# Antibody mutations at the surface of an alpha-type protein kinase domain-containing protein

The target, an alpha-type protein kinase domain-containing protein: MTDWTWEYNPSEAYVADGLAPGVVAEVERLATELTALGVDAAKVGRPFDREGGLREFDILGGRGFISFLSVPRHHCIYICNVTWYG

The starting antibody Fv, with VH and VL each numbered sequentially: VH: QVQLPESGPRLVKPSETLSLTCSVSGESIDDELYAWTWIRQHPGKGLEWIGNIDYNGNTNYSPSLKTRLTISIDTSKNQFYLRLNSATAADTAVYYCARGYSPLPRLLGNHHIIDVWGQGTTVTVSS VL: DIVMTQSPLSLPVTPGEPASISCRSSQSLVSKQGLNVLDWYLQKPGQSPQLLIYLVSYRASGVPDRFSGSGSGTYFTLKISRVEAEDVGVYYCMQNLGGLYTFGQGTKVEIK

Here is the predicted structure of the unmutated complex.
């Protein structure tokens, strides 16, 4: 286990408010797995833009995705958006 | 502490079926994170993956053995099994049962590492 | 089928010296999720194999930090920074991309 952690950015309320508890649970399990990868989390998923910061990863069989940012100098994964099409 | 003893006949005649049992102790075999695995090692040679089975009975088989190979599971007995039909001398090897484990089930799905190995049992195929 | 080729096949070492083992795959081991599915196993004399490193660089529980892995795509390396007598045995790389598993031929590490 690495010393990495994860958090919602800017906040849990901003990112996760209004999501079903089951969706939130899956996002948080995925965030925990991303922390286990440490620096390699930046290789996971698809790039959101060419600058290489924000990445997307499909959840719930492609019925949604998260957007996350891996910041090695913080040892932190930031969950920045959750989109679920229901 | 998880243990994976292999058992079965140590001597098999050519054309007969090689049959082995892996008896899992220290945990339940009925777990979605695991793939129950058979691996063999011919005398003086390297490791060869045979196949695996999950708790629902889904199997993956080595293409070279697929036509002769059956792997099965009995969750009520906490055991899984290897059957290799039409044995030849080329099947003489040490046979290991092993546990495949999914360390990142959401990121990697069914990609397993082999984190626990049995002690191995030697099976000789000869007249 | 993905072919795994190790080099060297035999590696005599002096205790205290570094050792390096390479593993090449016939095709990229990068999964669709972006990770390389390459593991390393050690079989000590008279013992069953044991997991050493998984996903290129992650040490299994209880594995000393003198063992390290690196690489990507089709070329991977296992390094031992200072070999100890207990490190003798046969080292195998293994790929598990696509649910079928392939070992390299093994590299036998032994004391000179």
């Amino acid at each position: 286990m690495t010393d990495w952690t994860w958090e919602y950015n800017p906040s849990e309320a901003y990112v996760a408010d209004g999501l079903a508890p089951g969706v939130v649970a899956e996002v948080e399990r995925l965030a925990t797995e991303l922390t286990a990868l440490g620096v390699d989390a930046a290789k996971v998923g698809r790039p959101f833009d060419r600058e290489g910061g924000l990445r997307e990863f499909d959840i719930l069989g492609g019925r949604g995705f998260i957007s996350f940012l891996s910041v090695p100098r913080h040892h932190c994964i930031y969950i920045c958006n959750v989109t679920w099409y229901g | 502490q998880v243990q994976l003893p292999e058992s079965g006949p140590r001597l098999v005649k050519p054309s007969e079926t090689l049959s082995l049992t892996c008896s899992v102790s220290g945990e339940s075999i009925d777990d979605e994170l695991y793939a129950w695995t058979w691996i063999r090692q011919h005398p003086g040679k390297g490791l060869e993956w045979i196949g695996n089975i999950d708790y629902n009975g889904n199997t993956n088989y080595s293409p070279s053995l697929k036509t002769r190979l059956t792997i099965s599971i009995d969750t009520s007995k906490n055991q899984f099994y290897l059957r290799l039909n039409s044995a030849t001398a080329a099947d003489t090897a040490v046979y290991y049962c092993a546990r495949g484990y999914s360390p990142l089930p959401r990121l990697l799905g069914n990609h397993h590492i082999i984190d626990v190995w049995g002690q191995g049992t030697t099976v000789t195929v000869s007249s | 089928d993905i072919v795994m080729t190790q080099s060297p096949l035999s590696l005599p070492v002096t205790p205290g010296e570094p050792a390096s083992i390479s593993c090449r795959s016939s095709q990229s081991l990068v999964s669709k999720q972006g990770l390389n599915v390459l593991d390393w196993y050690l079989q000590k004399p008279g013992q069953s194999p044991q997991l050493l490193i998984y996903l290129v660089s992650y040490r299994a529980s209880g594995v000393p930090d003198r063992f390290s892995g690196s690489g990507s795509g089709t070329y991977f390396t296992l390094k031992i920074s200072r070999v100890e007598a207990e490190d003798v045995g046969v080292y195998y790389c293994m790929q598990n991309l696509g649910g079928l598993y392939t070992f390299g031929q093994g590299t036998k590490v032994e004391i000179k």

None of these binders was made or assayed, so every structure and binding effect is a prediction.

## 1. VH Leu107

The first variant put isoleucine in place of VH Leu107, a CDR-H3 residue that lay against the target's Leu30, Glu33, Leu34, Leu37 and Phe57. Predicted binding was stronger, and this became the reference.

Isoleucine kept a backbone hydrogen bond to Glu33 and traded Phe57 for Val44, while neighboring VH Arg106 gained a salt bridge to Glu33. Branching closer to the backbone may have suited this hydrophobic patch.

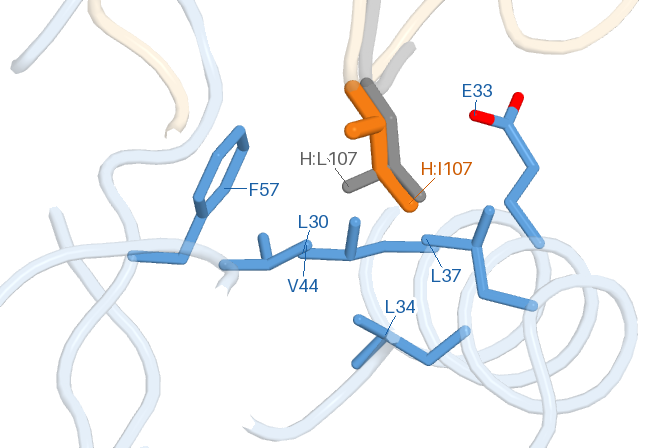
Isoleucine (orange) in place of VH Leu107 (gray), with target residues including Leu30, Leu34, Val44 and Phe57 in blue. Dashes in these pictures mark polar contacts in a single prediction; only those that persist from model to model count as bonds in the text.

## 2. VH Arg106, VL Ser57 and Tyr58

Tyrosine went in place of VH Arg106, leucine in place of VL Ser57 and serine in place of VL Tyr58. The arginine had formed salt bridges with target Glu26 and Glu33. In CDR-L2, Ser57 had grazed target Asp40, while Tyr58 had hydrogen-bonded to it and rested on Leu37.

Computed binding fell sharply. No reliable complex emerged, perhaps because both loops lost an anchor at once.

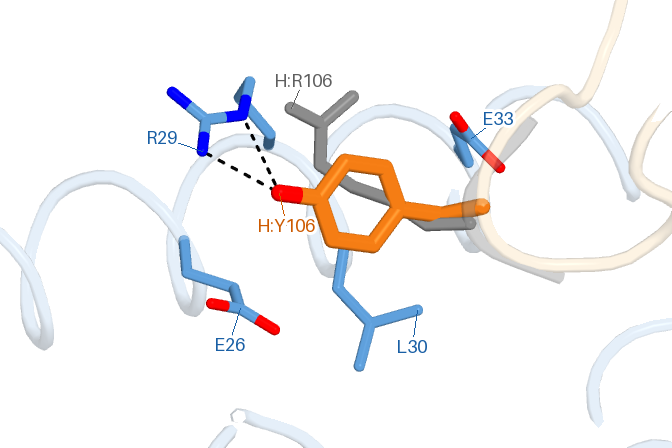
Tyrosine in place of VH Arg106, near target Glu26, Arg29 and Glu33.

## 3. VH Pro105 and Arg106, VL Tyr58

This variant had tyrosine in place of VH Pro105, which leaned on target Glu33, isoleucine in place of the salt-bridging VH Arg106, and tryptophan in place of VL Tyr58, beside target Leu37 and Asp40. It ranked lower.

Tryptophan kept the Asp40 bond and reached target Met1, Thr2 and Ala36, while Tyr105 made a backbone hydrogen bond to Glu33. Isoleucine still fitted against the helix but could not form salt bridges, a plausible cost.

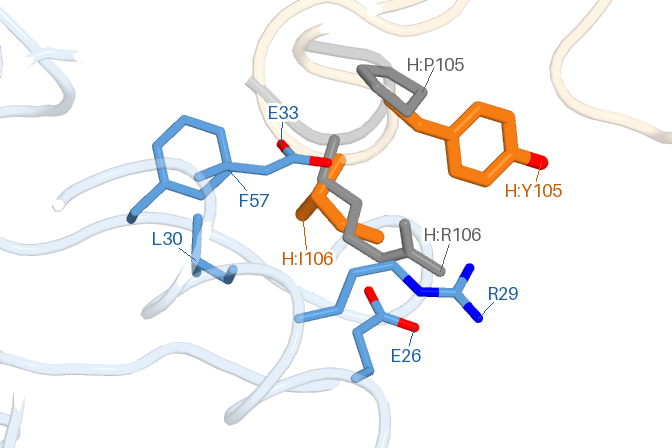
Isoleucine in place of VH Arg106 and tyrosine in place of VH Pro105, by target Glu26 and Glu33.

## 4. VH Pro105 and Arg106, VL Tyr58 again

The same contacts with target Glu26, Glu33, Leu37 and Asp40 were involved when tyrosine went in place of VH Pro105, histidine in place of VH Arg106 and valine in place of VL Tyr58. The predicted loss was large.

Histidine hydrogen-bonded to Glu33 but missed Glu26. Valine only brushed target Ala36, leaving VL Ser57 to bond with Asp40. Both shorter side chains probably contributed.

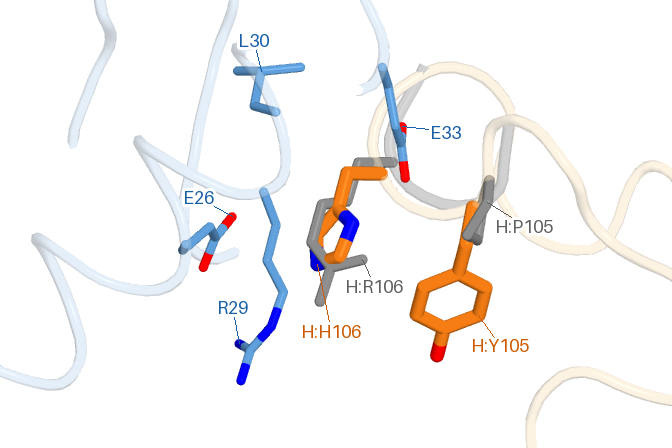
Histidine in place of VH Arg106 and tyrosine in place of VH Pro105, with target Glu26, Leu30 and Glu33.

## 5. VH Ile107

The sole mutation was arginine in place of VH Ile107, which nestled among target Leu30, Leu34, Leu37 and Val44. Predicted binding was far weaker, and the antibody's placement became uncertain. A long, charged side chain was probably a poor match for such greasy surroundings.

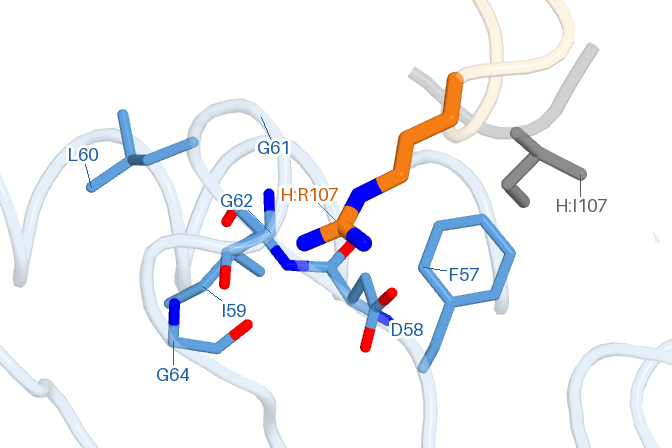
Arginine in place of VH Ile107, overlaid on the reference pose near target Phe57, Asp58 and Ile59.

## 6. VH Arg106 and Ile107

Glycine in place of VH Arg106, the partner of target Glu26 and Glu33, accompanied tyrosine in place of VH Ile107, on the hydrophobic patch. The pair underperformed badly in silico, with no dependable binding geometry. Glycine removed the charge and may have loosened the loop, while tyrosine may have been too bulky.

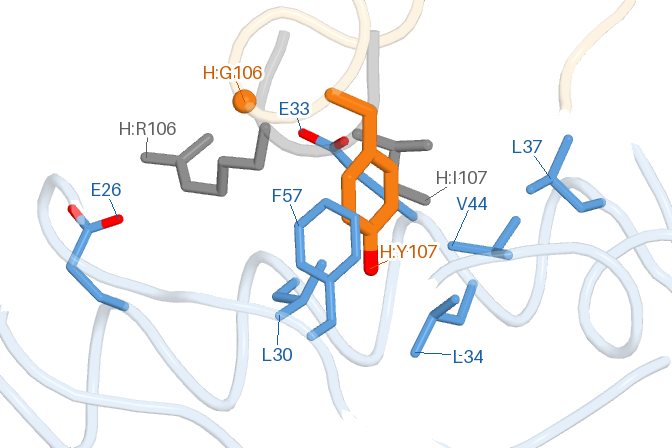
Tyrosine in place of VH Ile107 and glycine in place of VH Arg106, superimposed on the reference pose by target Glu26, Leu30 and Leu34.

## 7. VH Leu104 and Ile107, VL Gln33

Lysine went in place of VH Leu104, which touched target Glu33 and Leu37; methionine in place of VH Ile107, on the patch; and valine in place of VL Gln33, against target Phe57. The variant ranked far lower.

Its position on the target was unresolved. Methionine is hydrophobic, so shape may matter too, but the new charge or the valine could equally have been responsible.

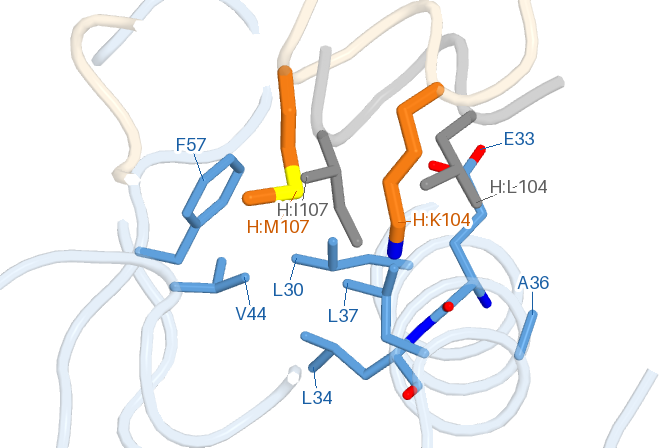
Methionine in place of VH Ile107 and lysine in place of VH Leu104, laid over the reference pose near target Glu33 and Leu37.

## 8. VL Gln33 and Tyr58

Alanine went in place of VL Gln33, the CDR-L1 contact with target Phe57. Histidine went in place of VL Tyr58, which had hydrogen-bonded to target Asp40 and the Leu37 backbone. Computed binding went up, and both mutations joined the reference.

Alanine still touched Phe57 and restored a backbone-to-backbone hydrogen bond with target Gly45, seen in the starting design. Histidine gave up the bond to Leu37 but still lay against it and bonded to Asp40. Smaller side chains may have let VL settle better, though neither was tried alone.

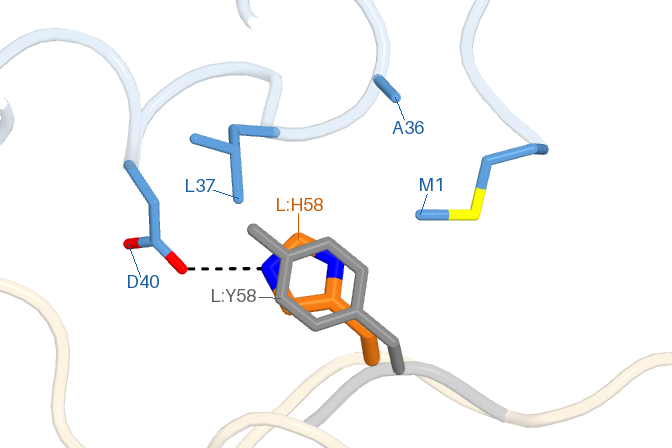
Histidine in place of VL Tyr58, beside target Leu37 and Asp40.

## 9. VH Ile107 and VL Leu55

Next came asparagine in place of VH Ile107, now against target Leu30, Glu33, Leu34 and Val44, and tryptophan in place of VL Leu55, which skimmed target Leu37 and Asp40. A steep predicted loss followed, without a trustworthy pose. An amide would cover the patch poorly, and tryptophan may have crowded the interface.

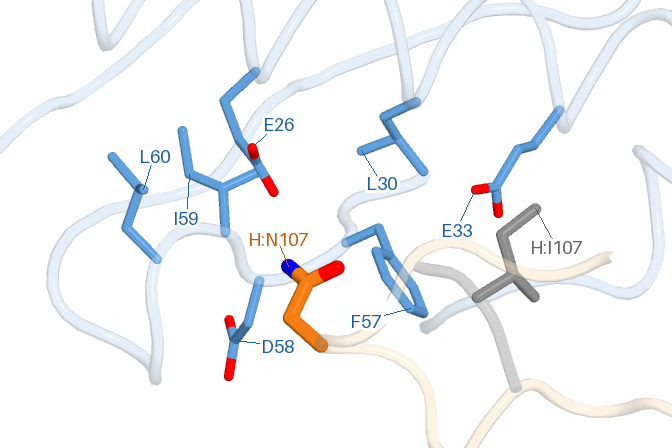
Asparagine in place of VH Ile107, overlaid on the reference pose with target Leu30, Glu33 and Phe57.

## 10. VH Arg106 and Ile107, VL Gly34

Threonine in place of VH Arg106 and histidine in place of VH Ile107 altered the contacts with the target's glutamates and leucines. Tryptophan also went in place of VL Gly34, which had barely reached target Lys43.

Predicted binding was much weaker, and no clear docking arrangement remained. Lost charge pairing, a polar ring on the patch and added bulk were all possible causes.

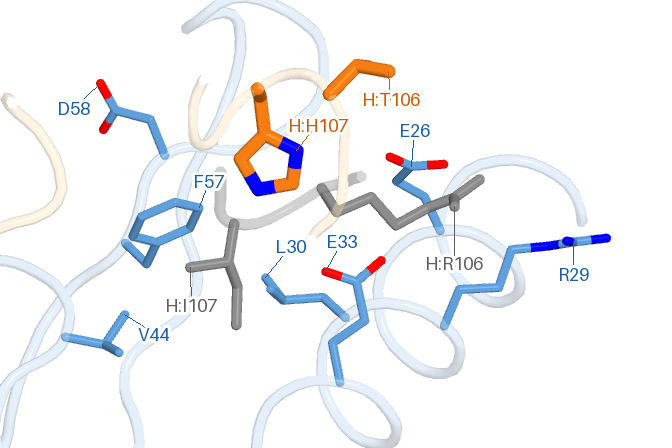
Histidine in place of VH Ile107 and threonine in place of VH Arg106, superimposed on the reference pose near target Glu26, Leu30 and Glu33.

## 11. VL Leu35, Tyr54 and Ser57

Phenylalanine went in place of both VL Leu35, which touched target Leu37 and Val44, and VL Tyr54, a framework residue without steady target contact. Asparagine went in place of VL Ser57, at the edge of target Asp40. Computed binding was about unchanged, so the reference stayed.

Phe35 added target Lys43 and VH Ile107 regained Leu37, but VL Ala33 lost its Gly45 bond. These effects may have canceled.

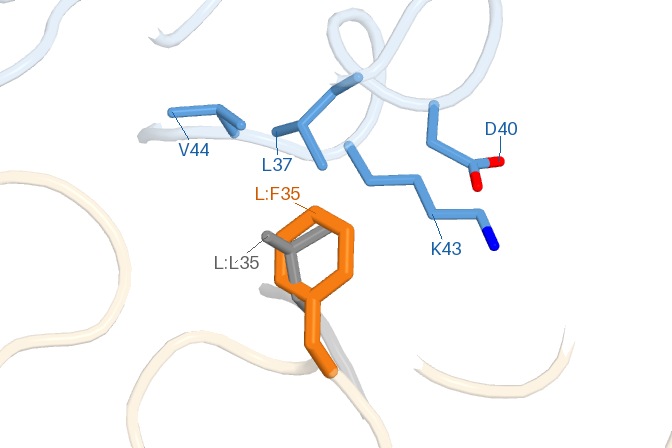
Phenylalanine in place of VL Leu35, among target Leu37, Lys43 and Val44.

## 12. VH Leu104 and Ile107

Methionine in place of VH Leu104, beside target Glu33 and Leu37, was paired with tyrosine in place of VH Ile107, beside target Leu30 and Leu34. The variant fell far down the ranking, and its contacts could not be trusted. Tyrosine had now failed with different partners, suggesting that its ring fitted poorly.

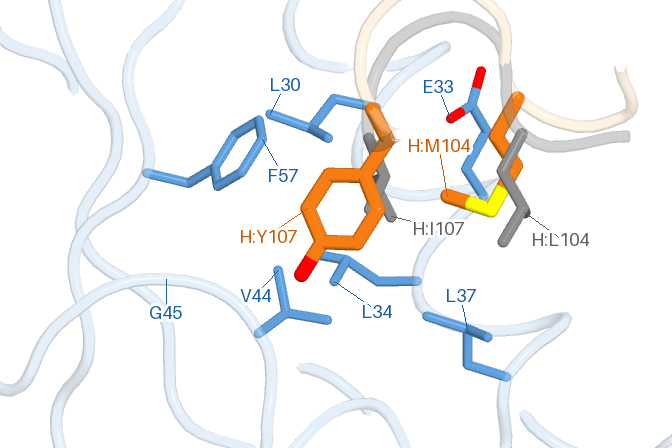
Tyrosine in place of VH Ile107 and methionine in place of VH Leu104, laid over the reference pose by target Leu30, Leu34 and Leu37.

## 13. VH Pro105 and Asn110, VL His58

Leucine went in place of VH Pro105, against target Glu33, and arginine in place of both VH Asn110, which had no steady contact, and VL His58, the partner of target Asp40. This underperformed in silico.

Arg58 nevertheless formed a salt bridge with Asp40 and hydrogen bonds to the target backbone at Ala36 and Leu37. Arg110 found no partner. Losing the proline's rigidity may have outweighed the new bonds.

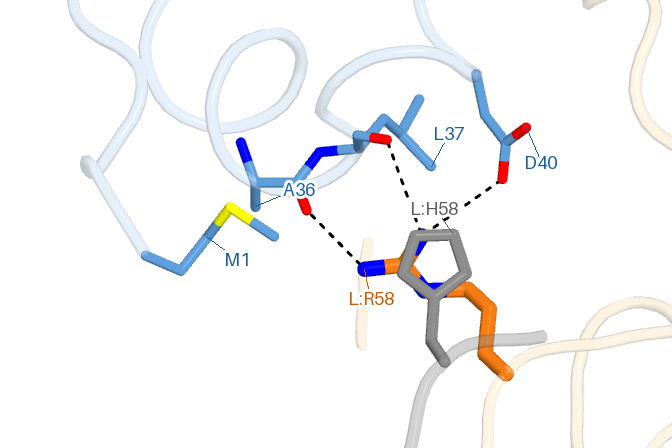
Arginine in place of VL His58, with target Ala36, Leu37 and Asp40.

## 14. VH Pro105 and VL Tyr54

Tyrosine in place of VH Pro105, next to target Glu33, came with isoleucine in place of VL Tyr54, which had no lasting target contact. Computed binding dropped heavily.

Tyr105 exchanged packing on Glu33 for a backbone hydrogen bond, and VL Ser57 bonded to target Asp40. These contacts did not explain so large a loss; altered loop shape or framework support might.

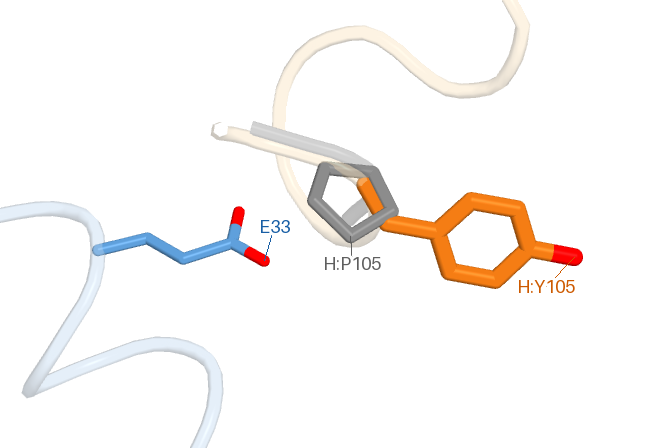
Tyrosine in place of VH Pro105, beside target Glu33.

## 15. VH Leu104 and Arg106

This variant carried threonine in place of VH Leu104, on target Glu33 and Leu37, and asparagine in place of VH Arg106, which bridged target Glu26 and Glu33. The result was a predicted loss.

Threonine kept the leucine's partners. Asparagine hydrogen-bonded to Glu33 but fell short of Glu26, making the missing salt bridges the likelier cause.

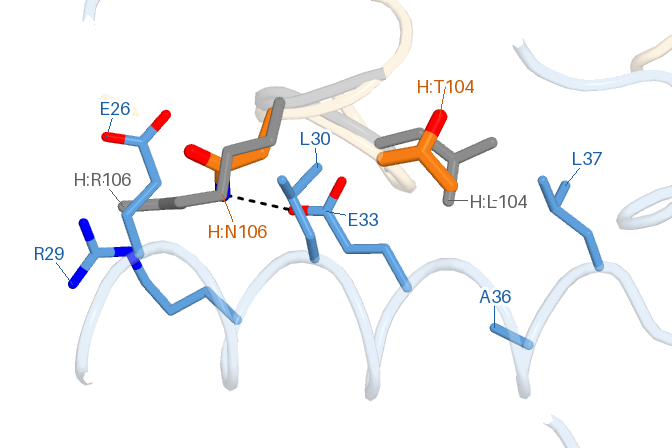
Asparagine in place of VH Arg106 and threonine in place of VH Leu104, near target Glu26, Glu33 and Leu37.

## 16. VH Asp31 and Leu33, VL Lys32

Asparagine went in place of VH Asp31 and lysine in place of VH Leu33, both in CDR-H1, with arginine in place of VL Lys32. None of the old residues had steadily touched the target. The variant outperformed the reference in silico, and all three mutations were kept.

The new residues made no steady contacts either, leaving the gain unexplained. Added positive charge may have complemented the target's acidic surface from a distance.

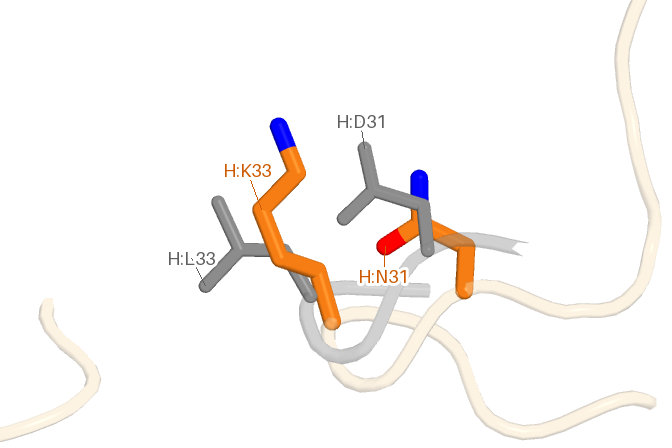
Asparagine in place of VH Asp31 and lysine in place of VH Leu33, with no target residue close enough to draw.

## What the predictions favor

Variant 16 was the best overall, combining its mutations with those of variants 1 and 8. It ranked far above the start and had a confidently modelled interface.

Its sequence: VH: QVQLPESGPRLVKPSETLSLTCSVSGESIDNEKYAWTWIRQHPGKGLEWIGNIDYNGNTNYSPSLKTRLTISIDTSKNQFYLRLNSATAADTAVYYCARGYSPLPRILGNHHIIDVWGQGTTVTVSS VL: DIVMTQSPLSLPVTPGEPASISCRSSQSLVSRAGLNVLDWYLQKPGQSPQLLIYLVSHRASGVPDRFSGSGSGTYFTLKISRVEAEDVGVYYCMQNLGGLYTFGQGTKVEIK

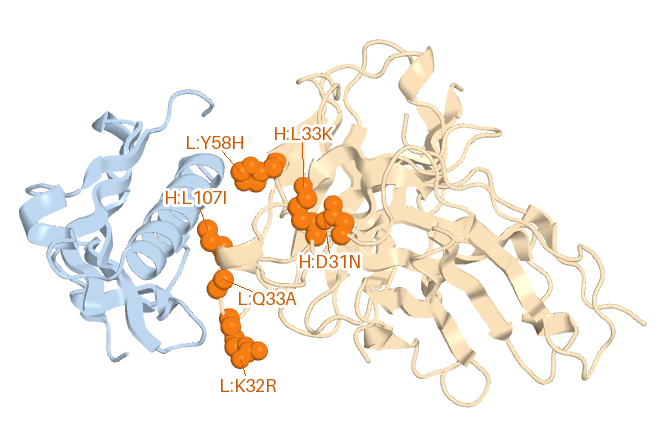
The final complex, with the target pale blue, the binder pale orange and side chains that differ from the start as orange spheres.

The predictions favor a branched aliphatic side chain at VH 107, preferably isoleucine, against target Leu30, Leu34 and Val44. Beside it, they favor arginine at VH 106 to pair with target Glu26 and Glu33, despite the like charge of target Arg29 nearby. VH Pro105 and Leu104 complete the grip on that helix.

In VL, the favored arrangement is a small residue at 33 against target Phe57 and Gly45, a hydrophobic one at 35 over Leu37 and Val44, and histidine at 58 bonding to Asp40.

The modelling argues against charged, polar or aromatic residues at VH 107, and against giving up VH Arg106 or Pro105, although only the arginine at 107 was tried in isolation. Extra contacts alone did not guarantee stronger predicted binding.